The target was a CBS domain-containing protein from Acetobacteraceae, and the sequence used may represent one domain of it. The site lay mainly on helices, where nonpolar side chains sat among several arginines, and extended onto an adjacent loop.

Target sequence: MSTPLHSILAEKGWDVITVLDTDPLARVCETLARHGVGGAPVLDGAGRLVGLVSERKIVEAVALHPAGLGALVARDVMAANMPVATPDEDSLNTARRMTRTHCRHMPVVDNGRLVGLVSIGDLVKYRIEHAEHLAEELQNYVSNSGHASVKVSGI

Starting minibinder, 67 residues with three helices: MPRYPTPEEERRIMAEVLRNARNNPYYTPEEIEERERAFRAELAWLRKAGIRLPADEFWLLAARVFQ

The predicted pose of the binder on its target:
């Protein structure tokens, strides 16, 4: 069953937490923590998508700069060549691209503009909620067995 | 009716997902083993509960484990 990314975003929401490429790293970390997100698209002063900052990239920056992070900005630590998707892309194709490229987040761009951000967790949530005969059983399982030896993140 | 994977298809999906995880520079072999063990326990629980995952959802849940 083909599900385009815009259907996922319509349910997840179109508001995307972003940072500026000039934002100090400390502010980037504060933004991620305050909003409970593992990554954020990076915009330049003209509002163009220029990169993606993530917890992984920040950890890498710490490893490379053990003496101090005080001068770093988002542009210094972001992934600049990250893959992007369009709203019409099939969500399963997007998920396969994320696994092959080891990306936890995929920015969604329409006509040069950032319109969303998706994760495999968003795709799982959407598919479970829309698989009618499966949704009730999986939702009950996740709710009742969250403390079992099995963890189902994001559900 | 959704299409359900055969046991052979499930094995192929798991092999694909584990291969991708082993090529991921952010994971150690120990983390991969822990995540695989947790997912297999989840599958066992679903099977005991009588819940069958369609092929696409099986793939997505397996892939998510190694995010």
């Amino acid at each position: 069953m083909s599900t385009p990314l815009h259907s996922i975003l319509a349910e997840k929401g179109w508001d995307v937490i972003t940072v500026l490429d000039t934002d100090p790293l400390a502010r980037v970390c504060e933004t991620l923590a305050r909003h409970g997100v593992g990554g954020a698209p990076v915009l330049d002063g003209a509002g163009r998508l220029v990169g993606l900052v993530s917890e992984r990239k920040i950890v890498e920056a710490v490893a490379l700069h053990p003496a101090g992070l005080g001068a770093l900005v988002a542009r210094d630590v972001m992934a600049a060549n990250m893959p992007v998707a369009t709203p019409d892309e099939d969500s399963l194709n997007t998920a396969r691209r994320m696994t092959r490229t080891h990306c936890r987040h995929m920015p969604v761009v329409d006509n040069g503009r950032l319109v969303g951000l998706v994760s495999i967790g968003d795709l799982v949530k959407y598919r479970i909620e829309h698989a009618e005969h499966l949704a009730e059983e999986l939702q009950n399982y996740v709710s009742n067995s969250g403390h079992a030896s099995v963890k189902v993140s994001g559900i | 009716m959704p299409r359900y994977p055969t046991p052979e298809e499930e094995r192929r999906i798991m092999a694909e997902v584990l291969r991708n995880a082993r090529n991921n520079p952010y994971y150690t072999p120990e983390e991969i083993e822990e995540r695989e063990r947790a997912f297999r326990a989840e599958l066992a629980w679903l099977r005991k509960a009588g819940i069958r995952l369609p092929a696409d959802e099986f793939w997505l849940l397996a892939a998510r484990v190694f995010q």

All structures and effects on binding were computed, not measured. Each design was made from, and compared with, the best design up to that point, termed the reference.

## Design 1: Asn23 to Glu

Binder Asn23, in helix 1, made a backbone hydrogen bond to target His102. Changing it to Glu was predicted to be tolerated, with no clear gain, and the reference was retained. Glu23 only grazed His102, and binder Pro25 stopped packing against that residue, suggesting that neither contact was essential.

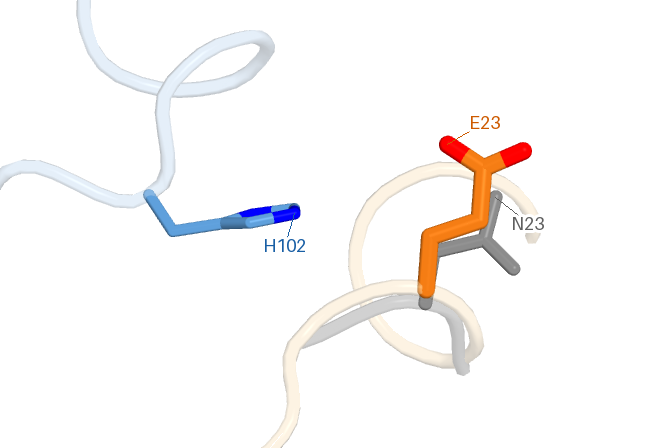
Asn23 to Glu beside target His102, with the old side chain in gray, the new one in orange and the target residue in blue. Dashes in these pictures mark polar contacts in a single prediction; the description keeps to bonds found in a majority of the models.

## Design 2: Glu42 to Leu

In helix 2, binder Glu42 rested against target Val152 and was changed to Leu. The design scored far below the reference. No reliable binding pose emerged, so contacts could not explain why a nonpolar replacement fared poorly beside a valine.

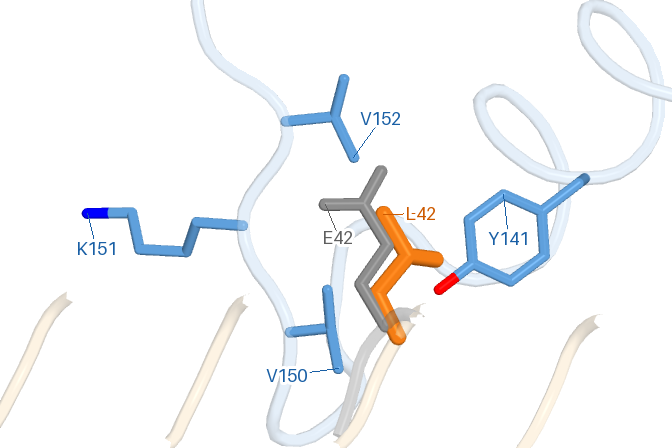
Glu42 to Leu, overlaid on the reference pose, with target Tyr141, Val150, Lys151 and Val152.

## Design 3: Tyr26 to Asn

Binder loop residue Tyr26 lay against target Arg56 and hydrogen-bonded to target Glu60. Its change to Asn was predicted to impair binding severely, and the binder could not be placed with confidence. Asn can form hydrogen bonds, but probably lacked the reach and aromatic surface to engage both partners.

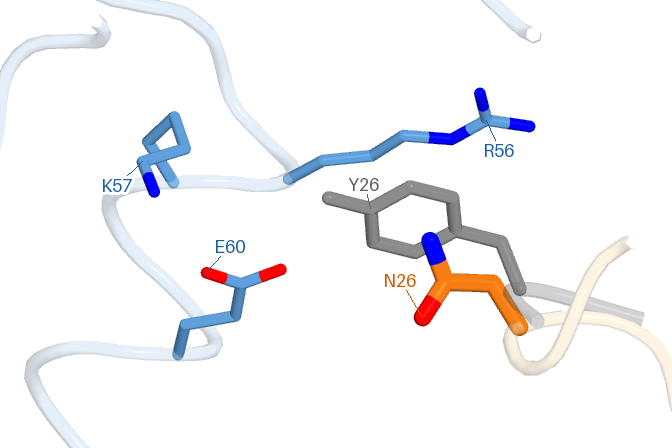
Tyr26 to Asn, overlaid on the reference pose, with target Arg56, Lys57 and Glu60.

## Design 4: Arg52 to Tyr

Arg52, a binder loop residue in marginal contact with target Leu134, was changed to Tyr. This was predicted to be highly damaging. The binding pose became uncertain, an effect that the faint original contact did not explain.

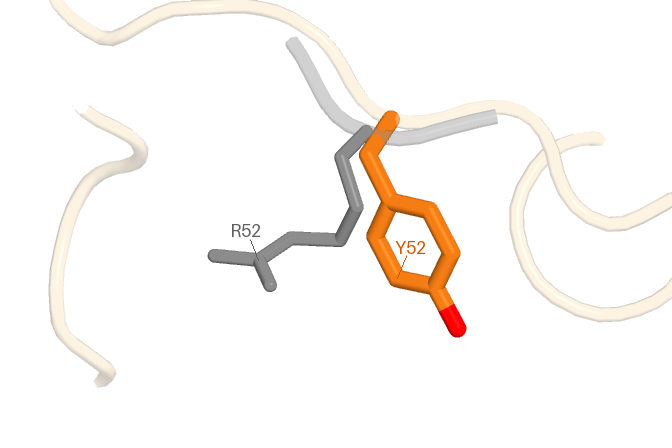
Arg52 to Tyr, overlaid on the reference pose, with no target residue close enough to draw.

## Design 5: Glu57 to Leu

Binder Glu57, in helix 3, lay against target Arg127 and formed a salt bridge with it. With Leu in its place, the design scored above the reference and replaced it. Leu57 gave up the salt bridge but still touched Arg127, and it also reached target Ile128 and Leu138. This largely nonpolar patch probably suited a hydrocarbon better than a carboxylate, particularly as binder Asp56 still paired with Arg127. Among other adjustments, binder Leu61 met target Val124, and binder Glu42 gained a hydrogen bond to target Tyr141.

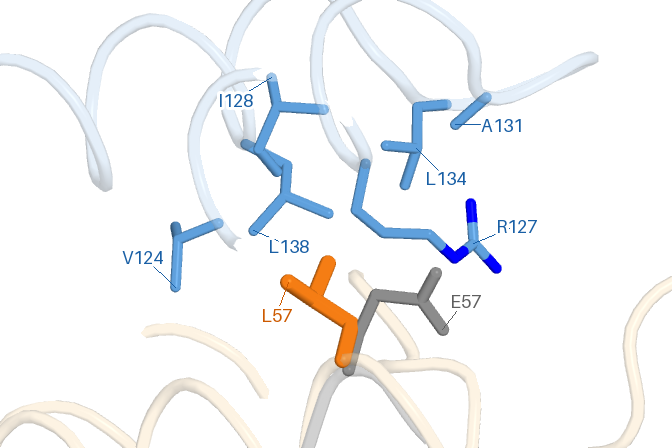
Glu57 to Leu with target Val124, Arg127, Ile128, Ala131, Leu134 and Leu138.

## Design 6: Asp56 to Leu

The neighboring binder residue, Asp56, touched target Met1 and formed a salt bridge with target Arg127. Changing it to Leu was predicted to impair binding greatly, and no dependable pose was found. A likely cause was removal of the remaining acidic partner of Arg127.

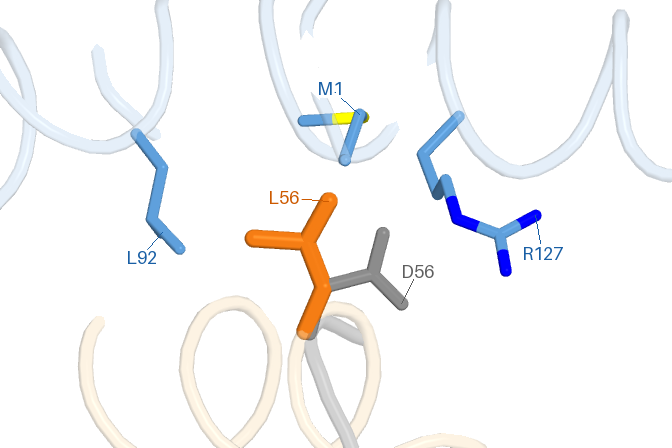
Asp56 to Leu, overlaid on the reference pose, with target Met1, Leu92 and Arg127.

## Design 7: Pro25 to Glu

Binder Pro25, in the loop after helix 1, only brushed target His102 and was changed to Glu. The design scored below the reference. Glu25 found no lasting partner, and binder Asn23 lost its backbone hydrogen bond to His102, although binder Tyr26 gained contact with target Arg104. The rigid proline may have helped to shape this loop.

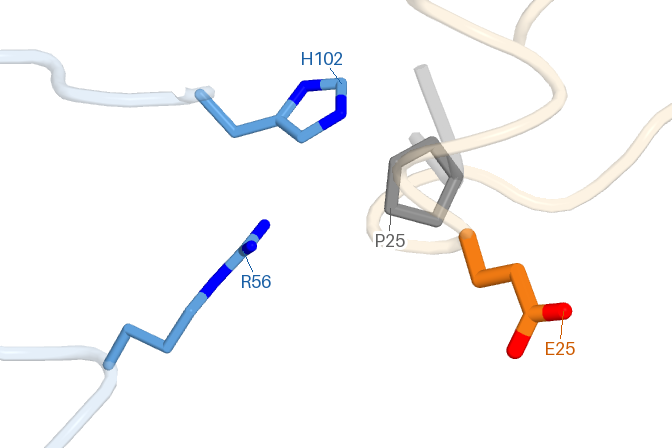
Pro25 to Glu with target Arg56 and His102.

## Design 8: Glu42 to Gly

Binder Glu42, which now touched and hydrogen-bonded to target Tyr141, was changed to Gly. The change was predicted to be damaging. Gly42 made no persistent contact, the binder shifted, and its Leu46, Ile51 and Leu53 parted from target Tyr141, Glu137 and Leu138, respectively. Gly may have loosened helix 2, although the result with helix-friendly Leu suggested that the polarity of Glu also mattered.

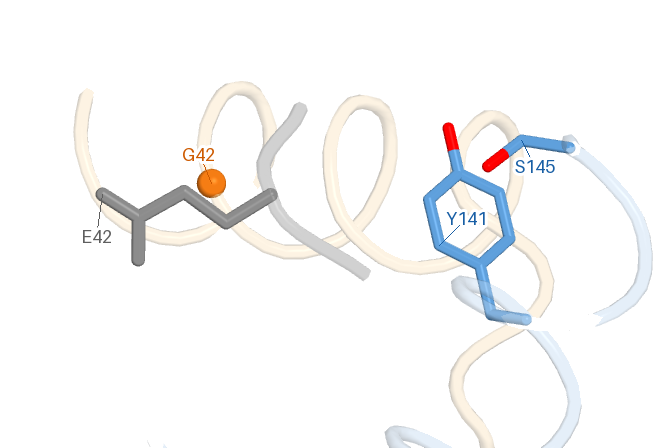
Glu42 to Gly with target Tyr141 and Ser145.

## Design 9: Arg52 to Pro

Binder Arg52, by now without consistent target contact, was changed to Pro. This was predicted to be advantageous and was carried forward with Leu57. Pro52 also stayed clear of the target, but binder Asp56 gained a hydrogen bond to the backbone of target Met1, and binder Trp59 gained contact with target Thr99. Binder Glu42 and Trp45 left target Tyr141. Unlike Tyr, Pro restricts the backbone, and it may have steadied the loop leading into helix 3.

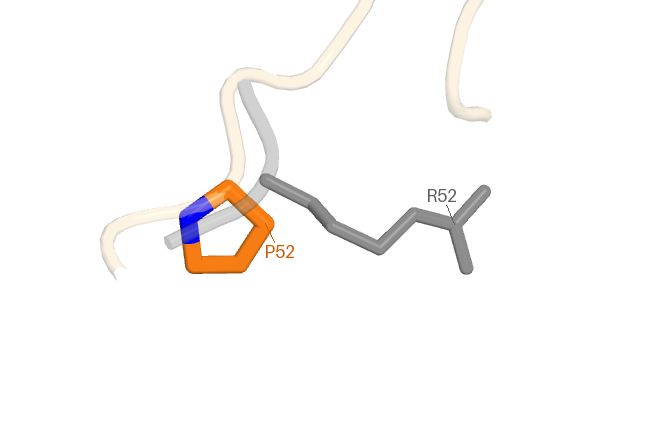
Arg52 to Pro, with no target residue near enough to show.

## Design 10: Pro54 to Thr

In the same binder loop, Pro54 sat against target Arg127. The design with Thr at this position scored far below the reference. Thr54 did not maintain target contact. Despite new packing elsewhere, binder Asn20, Asn23 and Asp56 lost hydrogen bonds to target Thr99, His102 and Met1, respectively. Pro54 plausibly both supported Arg127 and positioned helix 3.

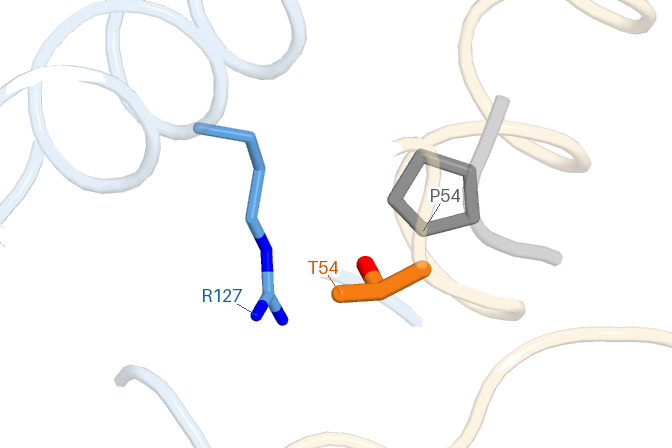
Pro54 to Thr beside target Arg127.

## Design 11: Trp59 to Glu

Binder Trp59, in helix 3, covered target Leu92, Ala95, Arg96 and Thr99. Its change to Glu was predicted to be severely damaging and left the binder without a well-defined pose. Although Glu could in principle pair with Arg96, it probably could not replace the broad packing surface of the indole ring.

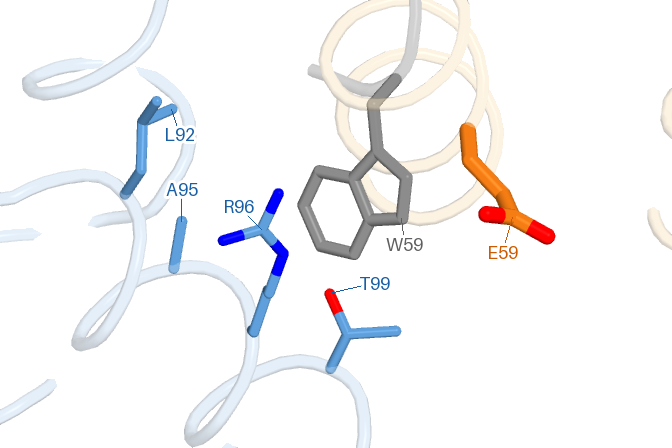
Trp59 to Glu with target Leu92, Ala95, Arg96 and Thr99.

## Design 12: Met14 to Arg

Met14, in binder helix 1, had no sustained contact with the target. Changing it to Arg was predicted to impair binding. Arg14 likewise had none, and a new hydrogen bond from binder Tyr27 to target Arg56 did not explain the decline. The charged side chain may have disturbed the binder's own packing.

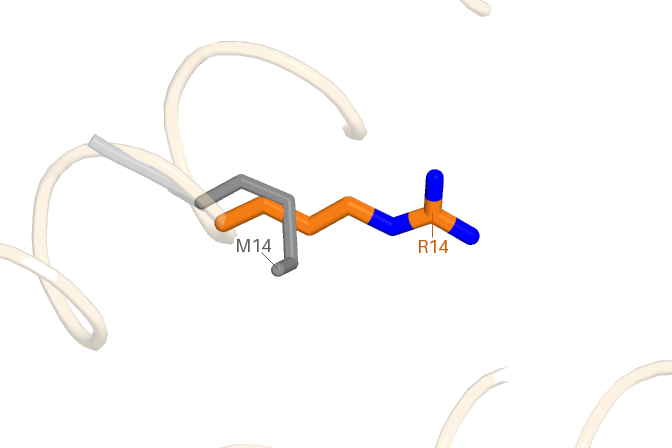
Met14 to Arg, with no target residue close enough to draw.

## Design 13: Asp56 to Trp

Binder Asp56, which now linked the backbone of target Met1 with the side chain of target Arg127, was changed to Trp. The design scored far below the reference and yielded no trustworthy pose. Together with the Leu result, this suggested that nonpolar bulk could not substitute for the small carboxylate.

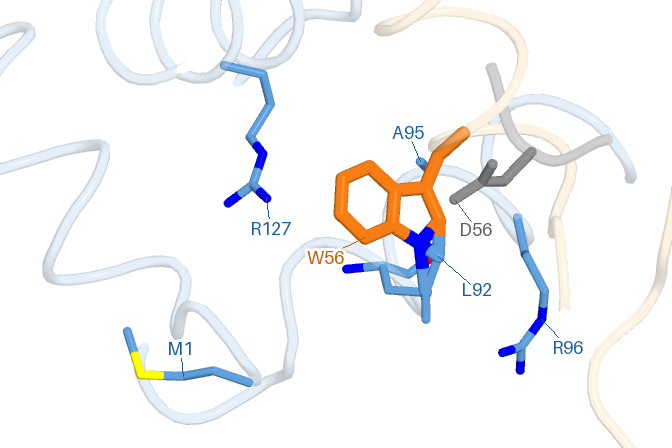
Asp56 to Trp with target Met1, Leu92, Ala95, Arg96 and Arg127.

## Design 14: Gln67 to Gly

The binder's C-terminal Gln67 lay against target Arg104 and Ile120 and made a backbone hydrogen bond to Arg104. Its change to Gly was predicted to be strongly damaging. Gly67 made backbone hydrogen bonds to target Arg56 and Arg104, but the side-chain packing disappeared and the binder moved. Backbone bonds alone were apparently insufficient to anchor this end.

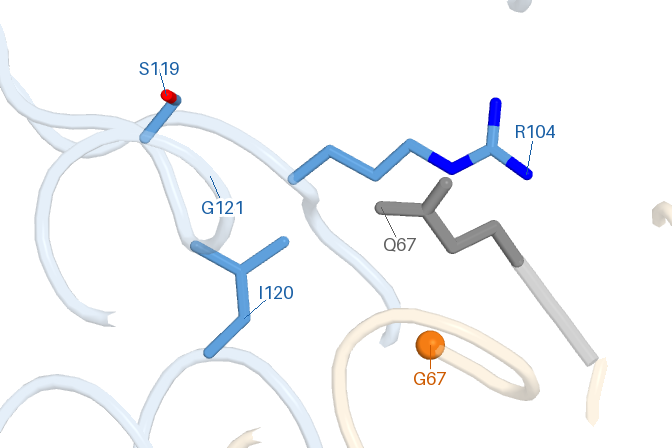
Gln67 to Gly with target Arg104, Ser119, Ile120 and Gly121.

## Design 15: Leu61 to Val

Binder Leu61, in helix 3, touched target Val124. Shortening it to Val was predicted to be tolerated, leaving the design about level with the reference, and Leu was kept. Val61 still reached Val124, so either aliphatic side chain seemed adequate.

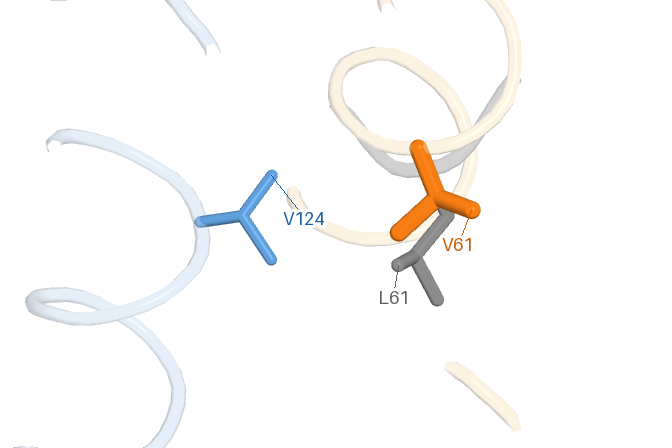
Leu61 to Val beside target Val124.

## Design 16: Leu60 to Ile

Binder Leu60, in helix 3, nestled against target Leu92 and Leu123 and was changed to Ile. The design scored far below the reference. Ile60 contacted target Val124 and Arg127 instead, the pose shifted, and binder Trp59 lost contact with target Thr99. Because Ile matches Leu in size but branches nearer the backbone, shape was the likely cause.

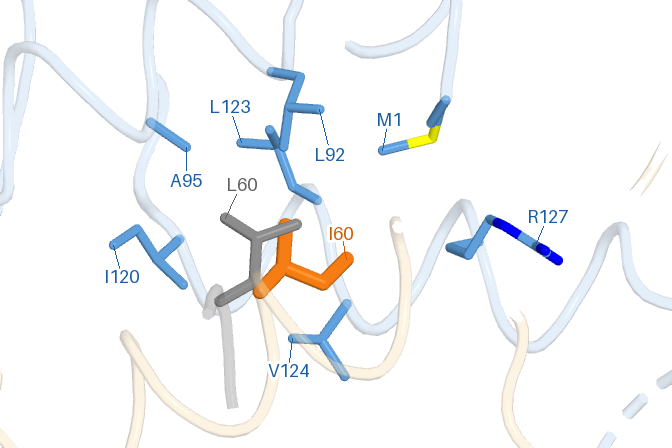
Leu60 to Ile with target Met1, Leu92, Ala95, Ile120, Leu123, Val124 and Arg127.

## Design 17: Trp45 to Arg

Binder Trp45, in helix 2, no longer made stable target contact. Changing it to Arg was predicted to improve binding, and the design became the reference. Arg45 also lay off the interface, while binder Leu60 gained contact with target Val124. The contacts explained little, but a charged residue may have suited an exposed position better than a large aromatic one.

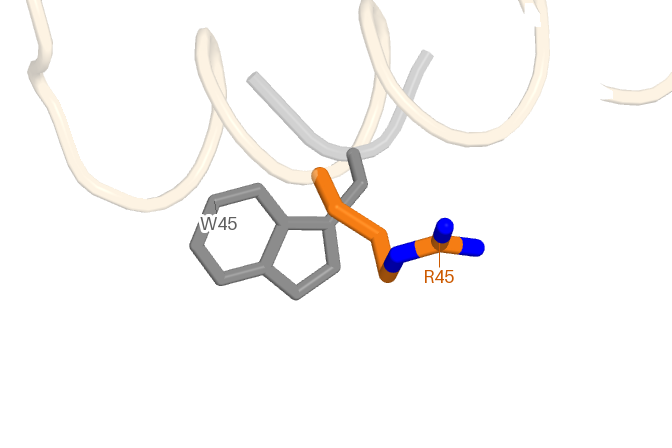
Trp45 to Arg, with no target residue near enough to show.

## Final design and interface preferences

Design 17 was the best overall and scored far above the starting design. It combined Glu57 to Leu, Arg52 to Pro and Trp45 to Arg, and its interface was predicted with confidence.

Final sequence: MPRYPTPEEERRIMAEVLRNARNNPYYTPEEIEERERAFRAELARLRKAGIPLPADLFWLLAARVFQ

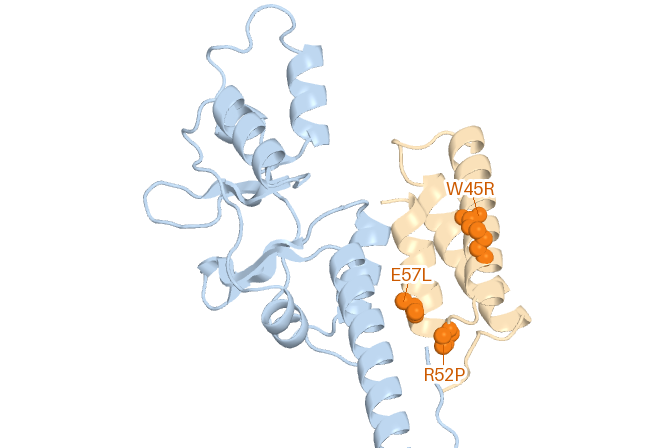
The final complex, with the target in pale blue, the binder in pale orange and the changed side chains Arg45, Pro52 and Leu57 as orange spheres.

The predictions favored an interface carried by binder helix 3. They preferred a large aromatic at position 59 over target Leu92, Ala95, Arg96 and Thr99, and Leu at 60 against target Leu92, Leu123 and Val124. Target Arg127 was best served by an acid at binder position 56 and a nonpolar residue at 57, which also reached target Ile128. Position 61 accepted Leu or Val.

Around this core, the predictions favored binder Tyr26 against target Arg56 and Glu60, and a side chain at position 67 able to pack against target Arg104 and Ile120. Within the binder, they favored prolines at 25, 52 and 54, along with Met14, Glu42 and Arg45. Binder Glu16, Asn20, Asn24 and Arg64 also contacted the target but were never varied.

The changes to avoid, by these predictions, were replacing the acid at 56 with a nonpolar residue, exchanging the aromatics at 26 or 59 for smaller polar residues, placing Ile at 60 or Tyr at 52, and introducing Gly at 42 or 67.